# Editing an antibody against a TusA-related sulfurtransferase

The starting design is an antibody Fv, a pair of heavy and light variable domains, modelled against a TusA-related sulfurtransferase from Aquificota.

Target sequence: MAENLENINPDIVHDATGTYCPIPITELAKVVKQAKTGQIIELQADDEGAIQDVPAWCETTGNEYLGYIDEDGLLRFFVRKTQE

Starting design: VH: QVQLVQSGGEVKKPGASVKVSCKASGYTSTRDATSWVRQAPGQGLEWMGWIRLYNGITNYEQKFQGRVTMTTDTSTGTAYMELRSLTSDDTAVYYCARPLGGGRGGVGSPGFAVWGQGTTVTVSS VL: DIQLTQSPDSLAVSLGERATINCKSSQSLFFIYSGRNFLAWYQQKPGQPPKLLIYWASTRQSGVPDRFSGSGSGTDFTLTISSLQAEDVAVYYCQQAWSLPLTFGGGTKVDIK

Co-folded model of the target and the binder:
């Protein structure tokens, strides 16, 4: 079920732009580890590989992938911490 | 084709600050981070941090947090690194370095393909 | 932080012989989503900046002679110079690009025996 991403107010915004694989994902993992269960993280990246990697990471870790917005090459990924 | 040209060497007293510049010439991508790496005489390489040229966002190694400031001037393609409260332990060659390729779905290398020539900073009383 | 341990600290190899340098990472550098290892190798000669030789553990950078090869996966990596030349006398460093902070190995000095 897709959420309306325009209405999401993230609890944490993390900027991983200017990096490439695997840094956006390893930084996402660090941020999610420090977040509280139920919090929403917005990961910002400009590595197009993250389009595939973020949902794959969410699937393997059991965290909820809410989707992403592409703002002219700035990719804003939304993830909810659902584990621990 | 991309070259990184750094400012010249400096001699500083303990307690002073130094600001090193790194100007890209040729093709450049402002989305790639510019890293700063130092090397003390006879020692290995130490990553200090990086700055994303297009938005100025930084990530500093914890050892330098609070003493280092990295900035950019996107109009000239120049990155700067300022290190404050110098001690003799800060005597080193300071390099700027960048990967080749963009962060935007490119096939850029994860390693530092382009390095500046280095800037020697000597801290002595 | 990821620690990289290089061995040996130095080695001397006869011209035309094989030089082998090891790098061990404190955690895996293998990224399952791309199937790549995020390790690079550099050569540094006196008075010069480091020069990138290998990235993704085994991919040679453009312009690097094919006598340089990288291998390994996970935590154990090797740089091999198949036939040492006089111009290969240098210090060699590994570097991980898995996570911030980026870190380097301590270096391996290669000399001609």
């Amino acid at each position: 079920m897709a959420e309306n991403l325009e209405n999401i107010n993230p609890d944490i915004v993390h900027d991983a732009t200017g990096t490439y694989c695997p840094i956006p994902i390893t930084e996402l993992a660090k941020v999610v580890k420090q977040a509280k269960t139920g919090q929403i993280i917005e990961l910002q990246a400009d590595d197009e590989g993250a389009i595939q990697d973020v949902p794959a990471w969410c699937e393997t870790t059991g965290n909820e992938y809410l989707g992403y917005i592409d703002e002219d090459g700035l990719l804003r990924f939304f993830v909810r911490k659902t584990q621990e | 084709q991309v070259q990184l040209v750094q400012s010249g060497g400096e001699v500083k007293k303990p307690g002073a600050s130094v600001k090193v510049s790194c100007k890209a010439s040729g093709y450049t991508s402002t989305r790639d981070a510019t890293s700063w790496v130092r090397q003390a005489p006879g020692q290995g390489l130490e990553w200090m941090g990086w700055i994303r040229l297009y938005n100025g966002i930084t990530n500093y190694e914890q050892k330098f947090q609070g003493r280092v400031t990295m900035t950019t001037d996107t109009s000239t393609g120049t990155a700067y690194m300022e290190l404050r409260s110098l001690t003799s332990d800060d005597t080193a060659v300071y390099y700027c370095a960048r990967p080749l390729g963009g962060g935007r779905g490119g096939v850029g290398s994860p390693g530092f393909a382009v390095w500046g020539q280095g800037t020697t900073v000597t801290v002595s009383s | 932080d990821i620690q990289l341990t290089q061995s040996p600290d130095s080695l001397a190899v006869s011209l035309g012989e094989r030089a082998t340098i090891n790098c061990k990472s404190s955690q895996s550098l293998f990224f399952i989503y791309s199937g790549r290892n995020f390790l690079a190798w550099y050569q540094q000669k006196p008075g010069q900046p480091p020069k990138l030789l290998i990235y993704w553990a085994s991919t040679r950078q453009s312009g690097v002679p094919d006598r340089f090869s990288g291998s390994g996966s996970g935590t154990d990596f090797t740089l091999t110079i198949s036939s040492l030349q006089a111009e290969d006398v240098a210090v060699y460093y590994c570097q991980q690009a898995w996570s911030l902070p980026l870190t380097f190995g301590g270096g391996t000095k290669v000399d001609i025996k």

Binder residues carry H: or L: for the heavy or light chain, and target residues have no prefix. Numbering runs sequentially along each chain.

The heavy chain sits on a target loop, with H:R52 against G18, H:P99 against Y20, and H:W50 spanning T19 and the helical I23. In the light chain, L:F31, L:F38 and L:W98 gather around P22, while L:Y33 and L:L100 rest on helices. All structures and binding outcomes here come from computation, not from measurement.

## Step 1: L:Y33->L

L:Y33, in CDR-L1, lies against A56 and W57 and hydrogen-bonds to T60. Would you expect leucine here to destabilise the complex?

Prediction: Yes, the complex is likely much less stable.

The model finds no reliable placement for this variant. Leucine lacks both the ring and the hydroxyl, so it may cover this helix poorly. The starting design remains the baseline, the best design so far.

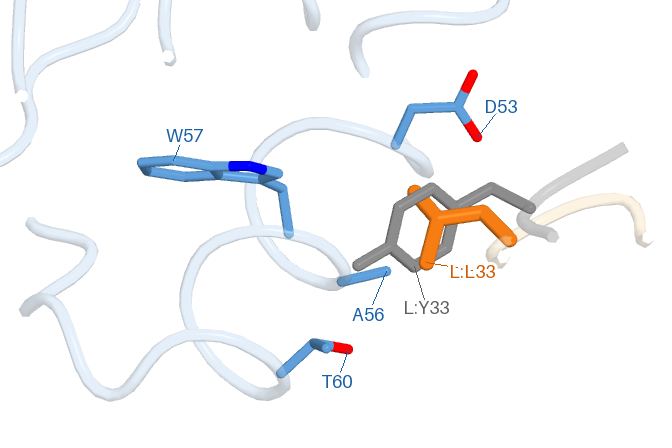
L:Y33->L beside D53, A56, W57 and T60, with the old side chain gray, the new one orange and target residues blue. Each close-up shows one of several predicted models, with close polar atoms joined by dashes; the discussion ignores those that don't recur across predictions.

## Step 2: H:N55->D

H:N55, in CDR-H2, has no consistent contact with the target. Is complex formation favoured or disfavoured by aspartate here?

Prediction: Strongly disfavoured, so the baseline stays.

No clear binding arrangement emerges, and the old contacts offer no explanation. Added negative charge may be unwelcome near the target's acidic residues.

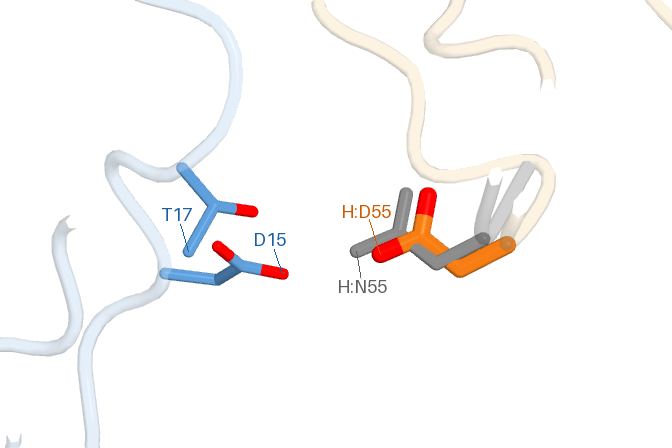
H:N55->D with D15 and T17, the variant overlaid on the earlier pose.

## Step 3: L:L100->E

L:L100, in CDR-L3, rests against I23. Suppose it becomes glutamate. What happens to binding?

Prediction: It probably weakens sharply, and the edit is dropped.

The variant cannot be placed with confidence. A plausible cause is that a carboxylate, which prefers water, makes a poor partner for the oily side chain of I23.

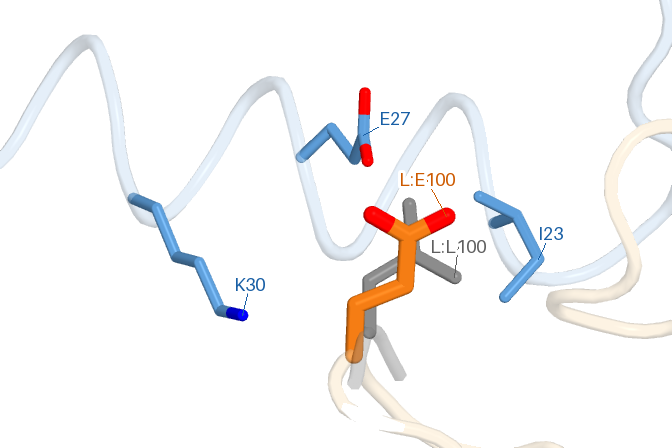
L:L100->E with I23, E27 and K30, the variant overlaid on the earlier pose.

## Step 4: H:S109->M

H:S109, in CDR-H3, only grazes Y20. Does methionine here weaken the interaction?

Prediction: No, the interaction tightens, and H:M109 joins the baseline.

Methionine settles against Y20, and its backbone hydrogen-bonds to that of C21. H:R31 also gains a hydrogen bond to the D46 backbone. The longer, nonpolar side chain probably fills space beside the tyrosine ring and helps align the two loops.

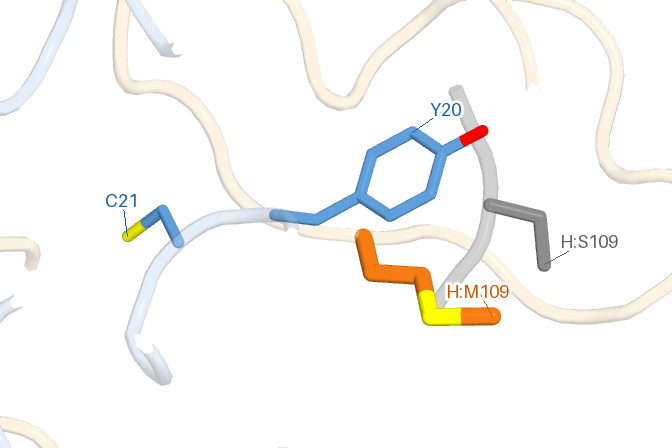
H:S109->M with Y20 and C21.

## Step 5: L:F38->M

L:F38, in CDR-L1, covers C21 and P22. Would you expect methionine to destabilise the complex?

Prediction: Yes, the complex is likely destabilised. Phenylalanine stays.

Methionine keeps P22 but loses C21. H:M109 also loses its hold on Y20 and C21, and H:Y54 its hydrogen bond to D46. The rigid ring may support the heavy chain's fit as well as its own.

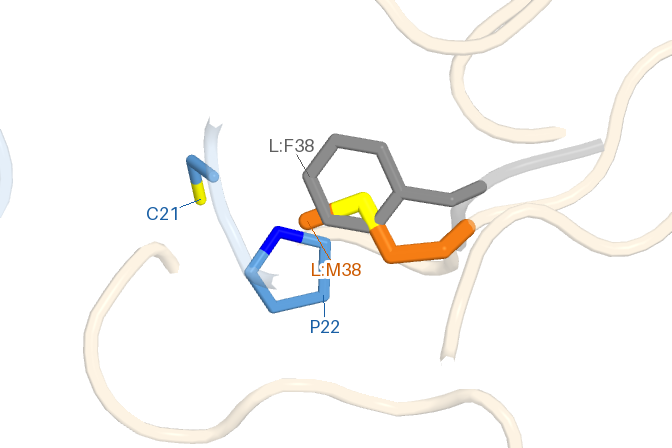
L:F38->M with C21 and P22.

## Step 6: H:D32->Y, H:I57->E, H:G105->E and H:M109->I

H:D32 hydrogen-bonds to Y20, H:I57 lies on T17 and G18, H:G105 skims D47, E48 and G49, and H:M109 holds Y20 and C21. Do these edits together favour or disfavour complex formation?

Prediction: They strongly disfavour it, and none is kept.

The binder shifts. H:Y32 only brushes G18 and Y20, H:E105 and H:I109 make no lasting contact, and H:E57 sits near the similarly charged D15. Despite some new contacts elsewhere, repulsion and the loss of methionine's packing are plausible causes, though their effects cannot be separated.

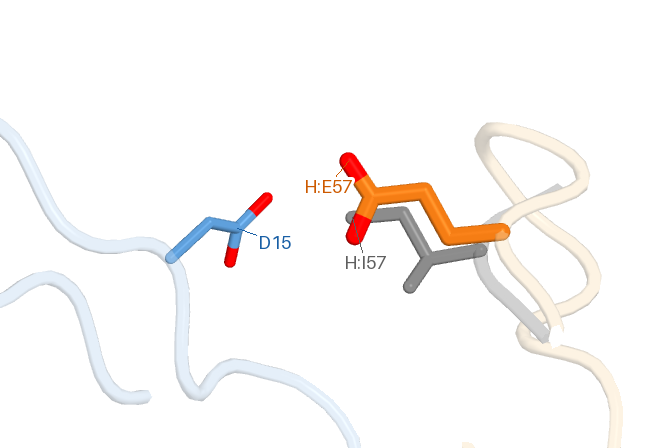
H:I57->E with D15, the old binder overlaid on the new pose.

## Step 7: H:N55->D, H:I57->K, H:P110->V and L:W98->F

In this baseline H:N55 grazes D46, H:I57 lies on T17 and G18, H:P110 has no regular partner, and L:W98 covers P22 and T26. Suppose all four change. What happens to binding?

Prediction: It likely improves, and all four edits enter the baseline.

H:K57 forms a salt bridge with D15. L:F98 keeps the packing, with a backbone hydrogen bond to T26, while L:S99 and L:L100 gain hydrogen bonds to K30. H:D55 and H:V110 make no consistent contact, and some heavy-chain contacts with T19, Y20 and D46 disappear.

Pairing opposite charges is an appealing explanation, but no edit is isolated. H:N55->D, predicted to be very costly alone, is tolerated in this company, perhaps because the nearby lysine offsets its charge.

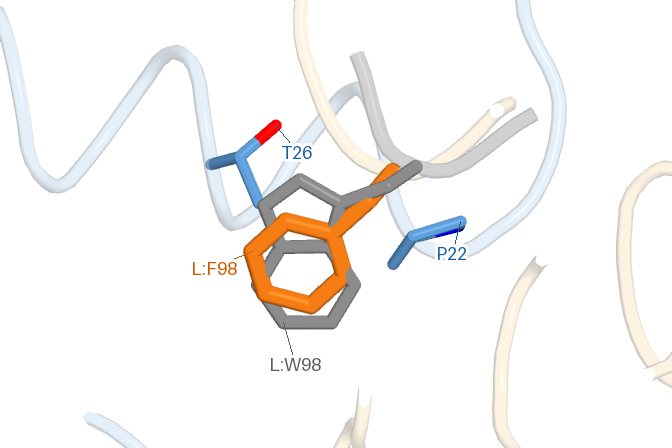
L:W98->F with P22 and T26.

## Step 8: L:F38->L

L:F38 still sits against C21 and P22. Does leucine here weaken the interaction?

Prediction: Yes, it weakens it greatly. The baseline is unchanged.

Leucine reaches both residues, but the binder moves, losing the H:K57 salt bridge, the H:M109 backbone bond to C21 and the L:F31 contact with D53. As with methionine, being hydrophobic seems insufficient without the flat ring.

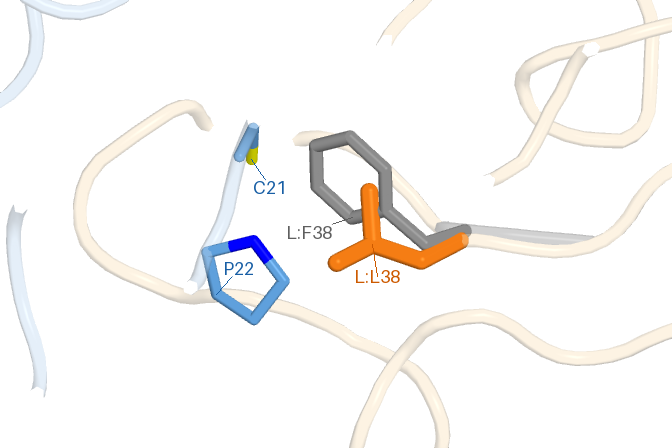
L:F38->L with C21 and P22, the old binder overlaid on the new pose.

## Step 9: H:D55->N, H:K57->I, H:M109->S and L:F98->W

H:D55 has no regular partner, H:K57 pairs with D15, H:M109 holds Y20 and C21, and L:F98 meets P22 and T26. Would you expect restoring their starting residues to destabilise the complex?

Prediction: Yes, likely by a wide margin. The reversions are discarded.

H:N55 and H:I57 make no lasting contact, and H:S109 merely skims Y20. L:W98 keeps the local contacts, but L:S99 loses K30. This fits the idea that the salt bridge and methionine matter, without showing how much each contributes.

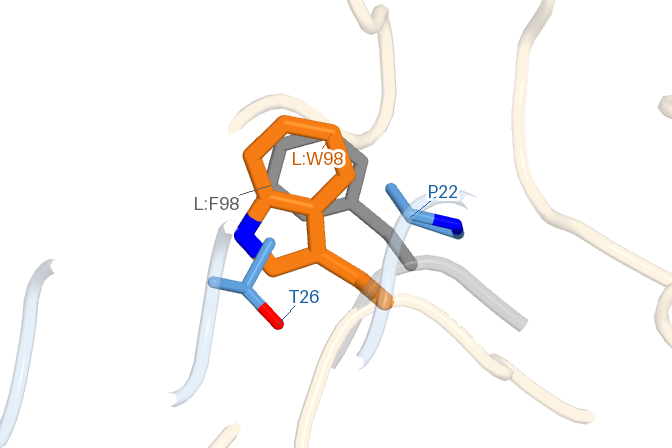
L:F98->W with P22 and T26.

## Step 10: H:R31->K

H:R31, in CDR-H1, now forms a salt bridge with D46. Is complex formation favoured or disfavoured by lysine here?

Prediction: Favoured, and H:K31 is carried forward.

The salt bridge gives way to a hydrogen bond from the lysine's backbone to Y20, and H:R104 comes to rest on Y20 too. Since the positive charge is retained, the gain may come from letting the loops fit more closely around that tyrosine.

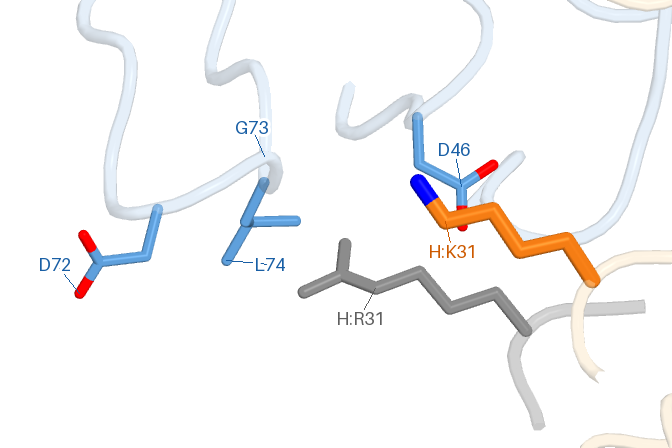
H:R31->K with D46, D72, G73 and L74.

## Step 11: L:F38->L

L:F38 covers C21 and P22 in the updated baseline too. Suppose leucine is introduced now. What happens to binding?

Prediction: It probably becomes much weaker, so phenylalanine remains.

This time no dependable pose appears. The same result in two backgrounds strengthens the inference that the ring's shape matters here.

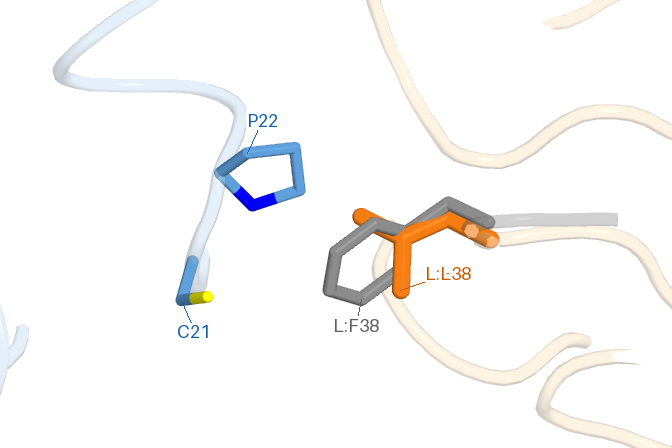
L:F38->L with C21 and P22.

## Step 12: L:F98->V

L:F98, in CDR-L3, presses on P22 and T26, and its backbone hydrogen-bonds to T26. Does valine weaken the interaction?

Prediction: Yes, severely. The edit is not kept.

Valine retains P22 and the backbone bond but loses the packing against T26. In CDR-H3, H:R104 leaves Y20, and the backbone bonds from H:G105 to D47 and H:M109 to C21 disappear. Valine is probably too short to fill this space.

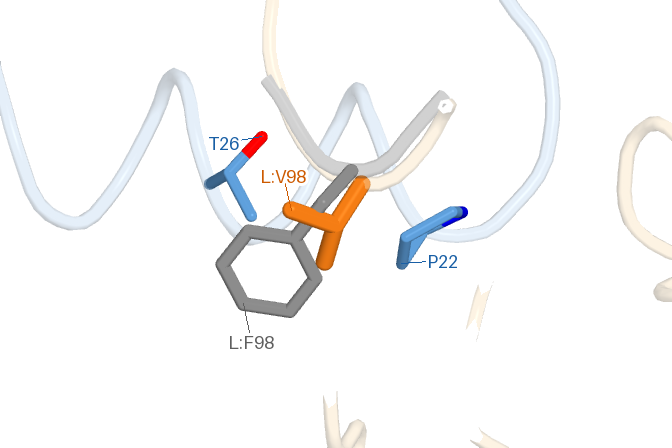
L:F98->V with P22 and T26.

## Step 13: H:G102->S, H:G108->D, L:A97->P and L:L100->Y

H:G102 grazes Y20, H:G108 grazes C21, and L:A97 skims P22 and I23. L:L100 rests on I23, with a backbone hydrogen bond to K30. Would you expect these edits to destabilise the complex?

Prediction: No, stability likely stays about the same. The existing baseline is retained.

L:Y100 keeps leucine's contacts and adds T19 and E27, and H:D108 leans on C21. L:P97 remains marginal, and H:S102 has no regular partner. H:K31 gains contact with D46, but H:W50 loses T19 and H:R104 loses Y20, so gains and losses may cancel.

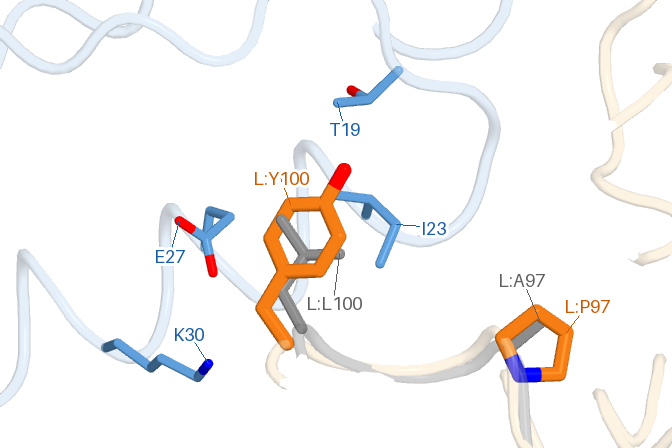
L:L100->Y and L:A97->P with T19, I23, E27 and K30.

## Step 14: L:F31->W, L:I32->F, L:Y33->K and L:F98->W

L:F31 contacts C21, P22, I25 and D53, and L:I32 brushes T60. L:Y33 lies along A56, W57 and T60, hydrogen-bonding to the last, while L:F98 meets P22 and T26. Is complex formation favoured or disfavoured by this set?

Prediction: Heavily disfavoured, and the baseline stands.

Both tryptophans keep their predecessors' contacts, and L:F32 reaches A56. L:K33 trades tyrosine's partners for a hydrogen bond to Q52 and a salt bridge with D53. The bonds from H:M109 to C21 and L:S99 to K30 are lost. New polar contacts may not repay the lost ring against W57, though the bulkier aromatics could also be responsible.

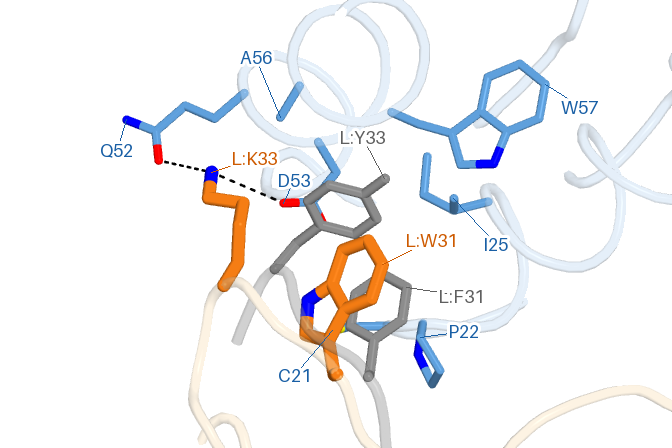
L:F31->W and L:Y33->K with C21, P22, I25, Q52, D53, A56 and W57.

## Step 15: H:G101->V, H:G108->T, L:Y33->F and L:A97->L

H:G101 has no consistent contact, H:G108 grazes C21, and L:A97 skims P22 and I23. L:Y33 covers A56, W57 and T60, with its hydrogen bond to T60. Suppose these edits arrive together. What happens to binding?

Prediction: It likely improves, and this variant becomes the baseline.

H:V101 nestles against Y20 and H:T108 against C21, while L:L97 stays marginal. H:A33 and H:W50 also gain contact with Y20 as H:R104 leaves it. L:F33 keeps A56 and W57 without T60, suggesting that the hydroxyl is dispensable here. Replacing the glycines may fill gaps and stiffen CDR-H3, but the credit belongs to the group.

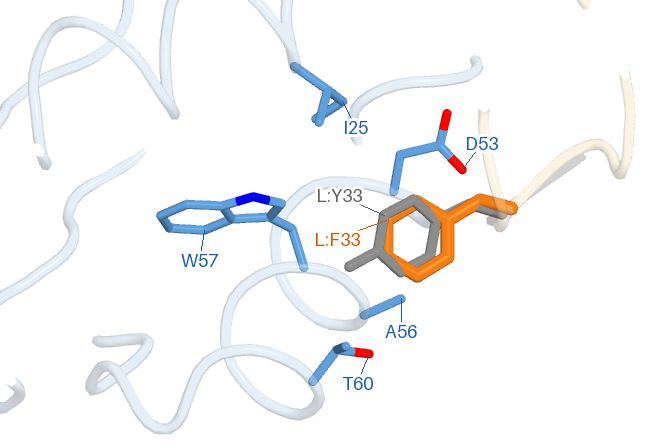
L:Y33->F with I25, D53, A56, W57 and T60.

## Step 16: L:F98->W

L:F98 now rests on T26 and hydrogen-bonds to it through the backbone. Does tryptophan, as the only edit, weaken the interaction?

Prediction: Yes, it weakens it, and phenylalanine stays.

Tryptophan keeps those contacts and adds P22, so the contacts do not explain the decline. Its larger ring system may simply fit less comfortably.

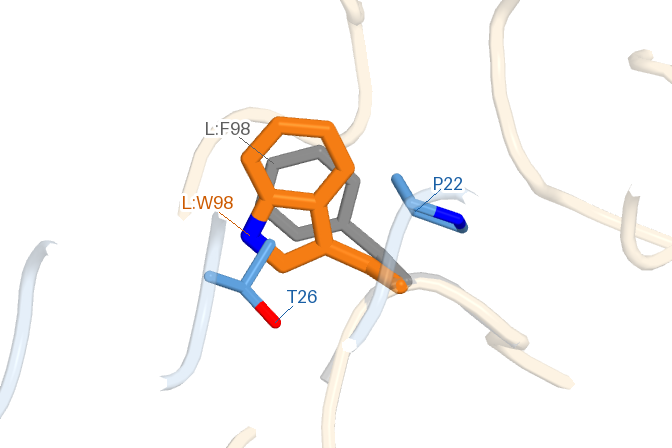
L:F98->W with P22 and T26.

## The resulting design

The best design is the one from step 15, predicted to bind far better than the start and modelled with a confident interface. Its heavy chain carries H:R31->K, H:N55->D, H:I57->K, H:G101->V, H:G108->T, H:S109->M and H:P110->V. Its light chain carries L:Y33->F, L:A97->L and L:W98->F.

Final sequence: VH: QVQLVQSGGEVKKPGASVKVSCKASGYTSTKDATSWVRQAPGQGLEWMGWIRLYDGKTNYEQKFQGRVTMTTDTSTGTAYMELRSLTSDDTAVYYCARPLVGGRGGVTMVGFAVWGQGTTVTVSS VL: DIQLTQSPDSLAVSLGERATINCKSSQSLFFIFSGRNFLAWYQQKPGQPPKLLIYWASTRQSGVPDRFSGSGSGTDFTLTISSLQAEDVAVYYCQQLFSLPLTFGGGTKVDIK

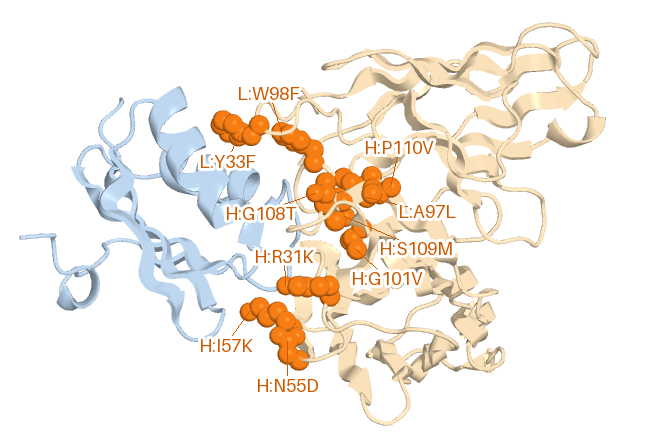
The whole final complex, with the target pale blue, the binder pale orange and side chains that differ from the start as orange spheres.

## What this target wants

The predictions favour a binder that wraps the loop at Y20, C21 and P22 in largely nonpolar side chains. H:A33, H:W50, H:V101, H:V107 and H:M109 surround Y20, while CDR-H3 pairs its backbone with C21. Methionine at H:109 and lysine at H:31 each improve predicted binding as single edits.

In the light chain, the predictions favour aromatic rings of moderate size. Phenylalanine beats methionine and leucine at L:38, and both valine and tryptophan at L:98. L:F31 spans the loop and nearby helices, L:33 appears to need a ring against A56 and W57, and L:100 suits a hydrophobic partner for I23.

Near D15, the predictions lean towards a positive residue at H:57, though that evidence comes from grouped edits. They argue against glutamate at L:100, uncompensated negative charge in CDR-H2, and replacing the light chain's contact rings with non-aromatic side chains.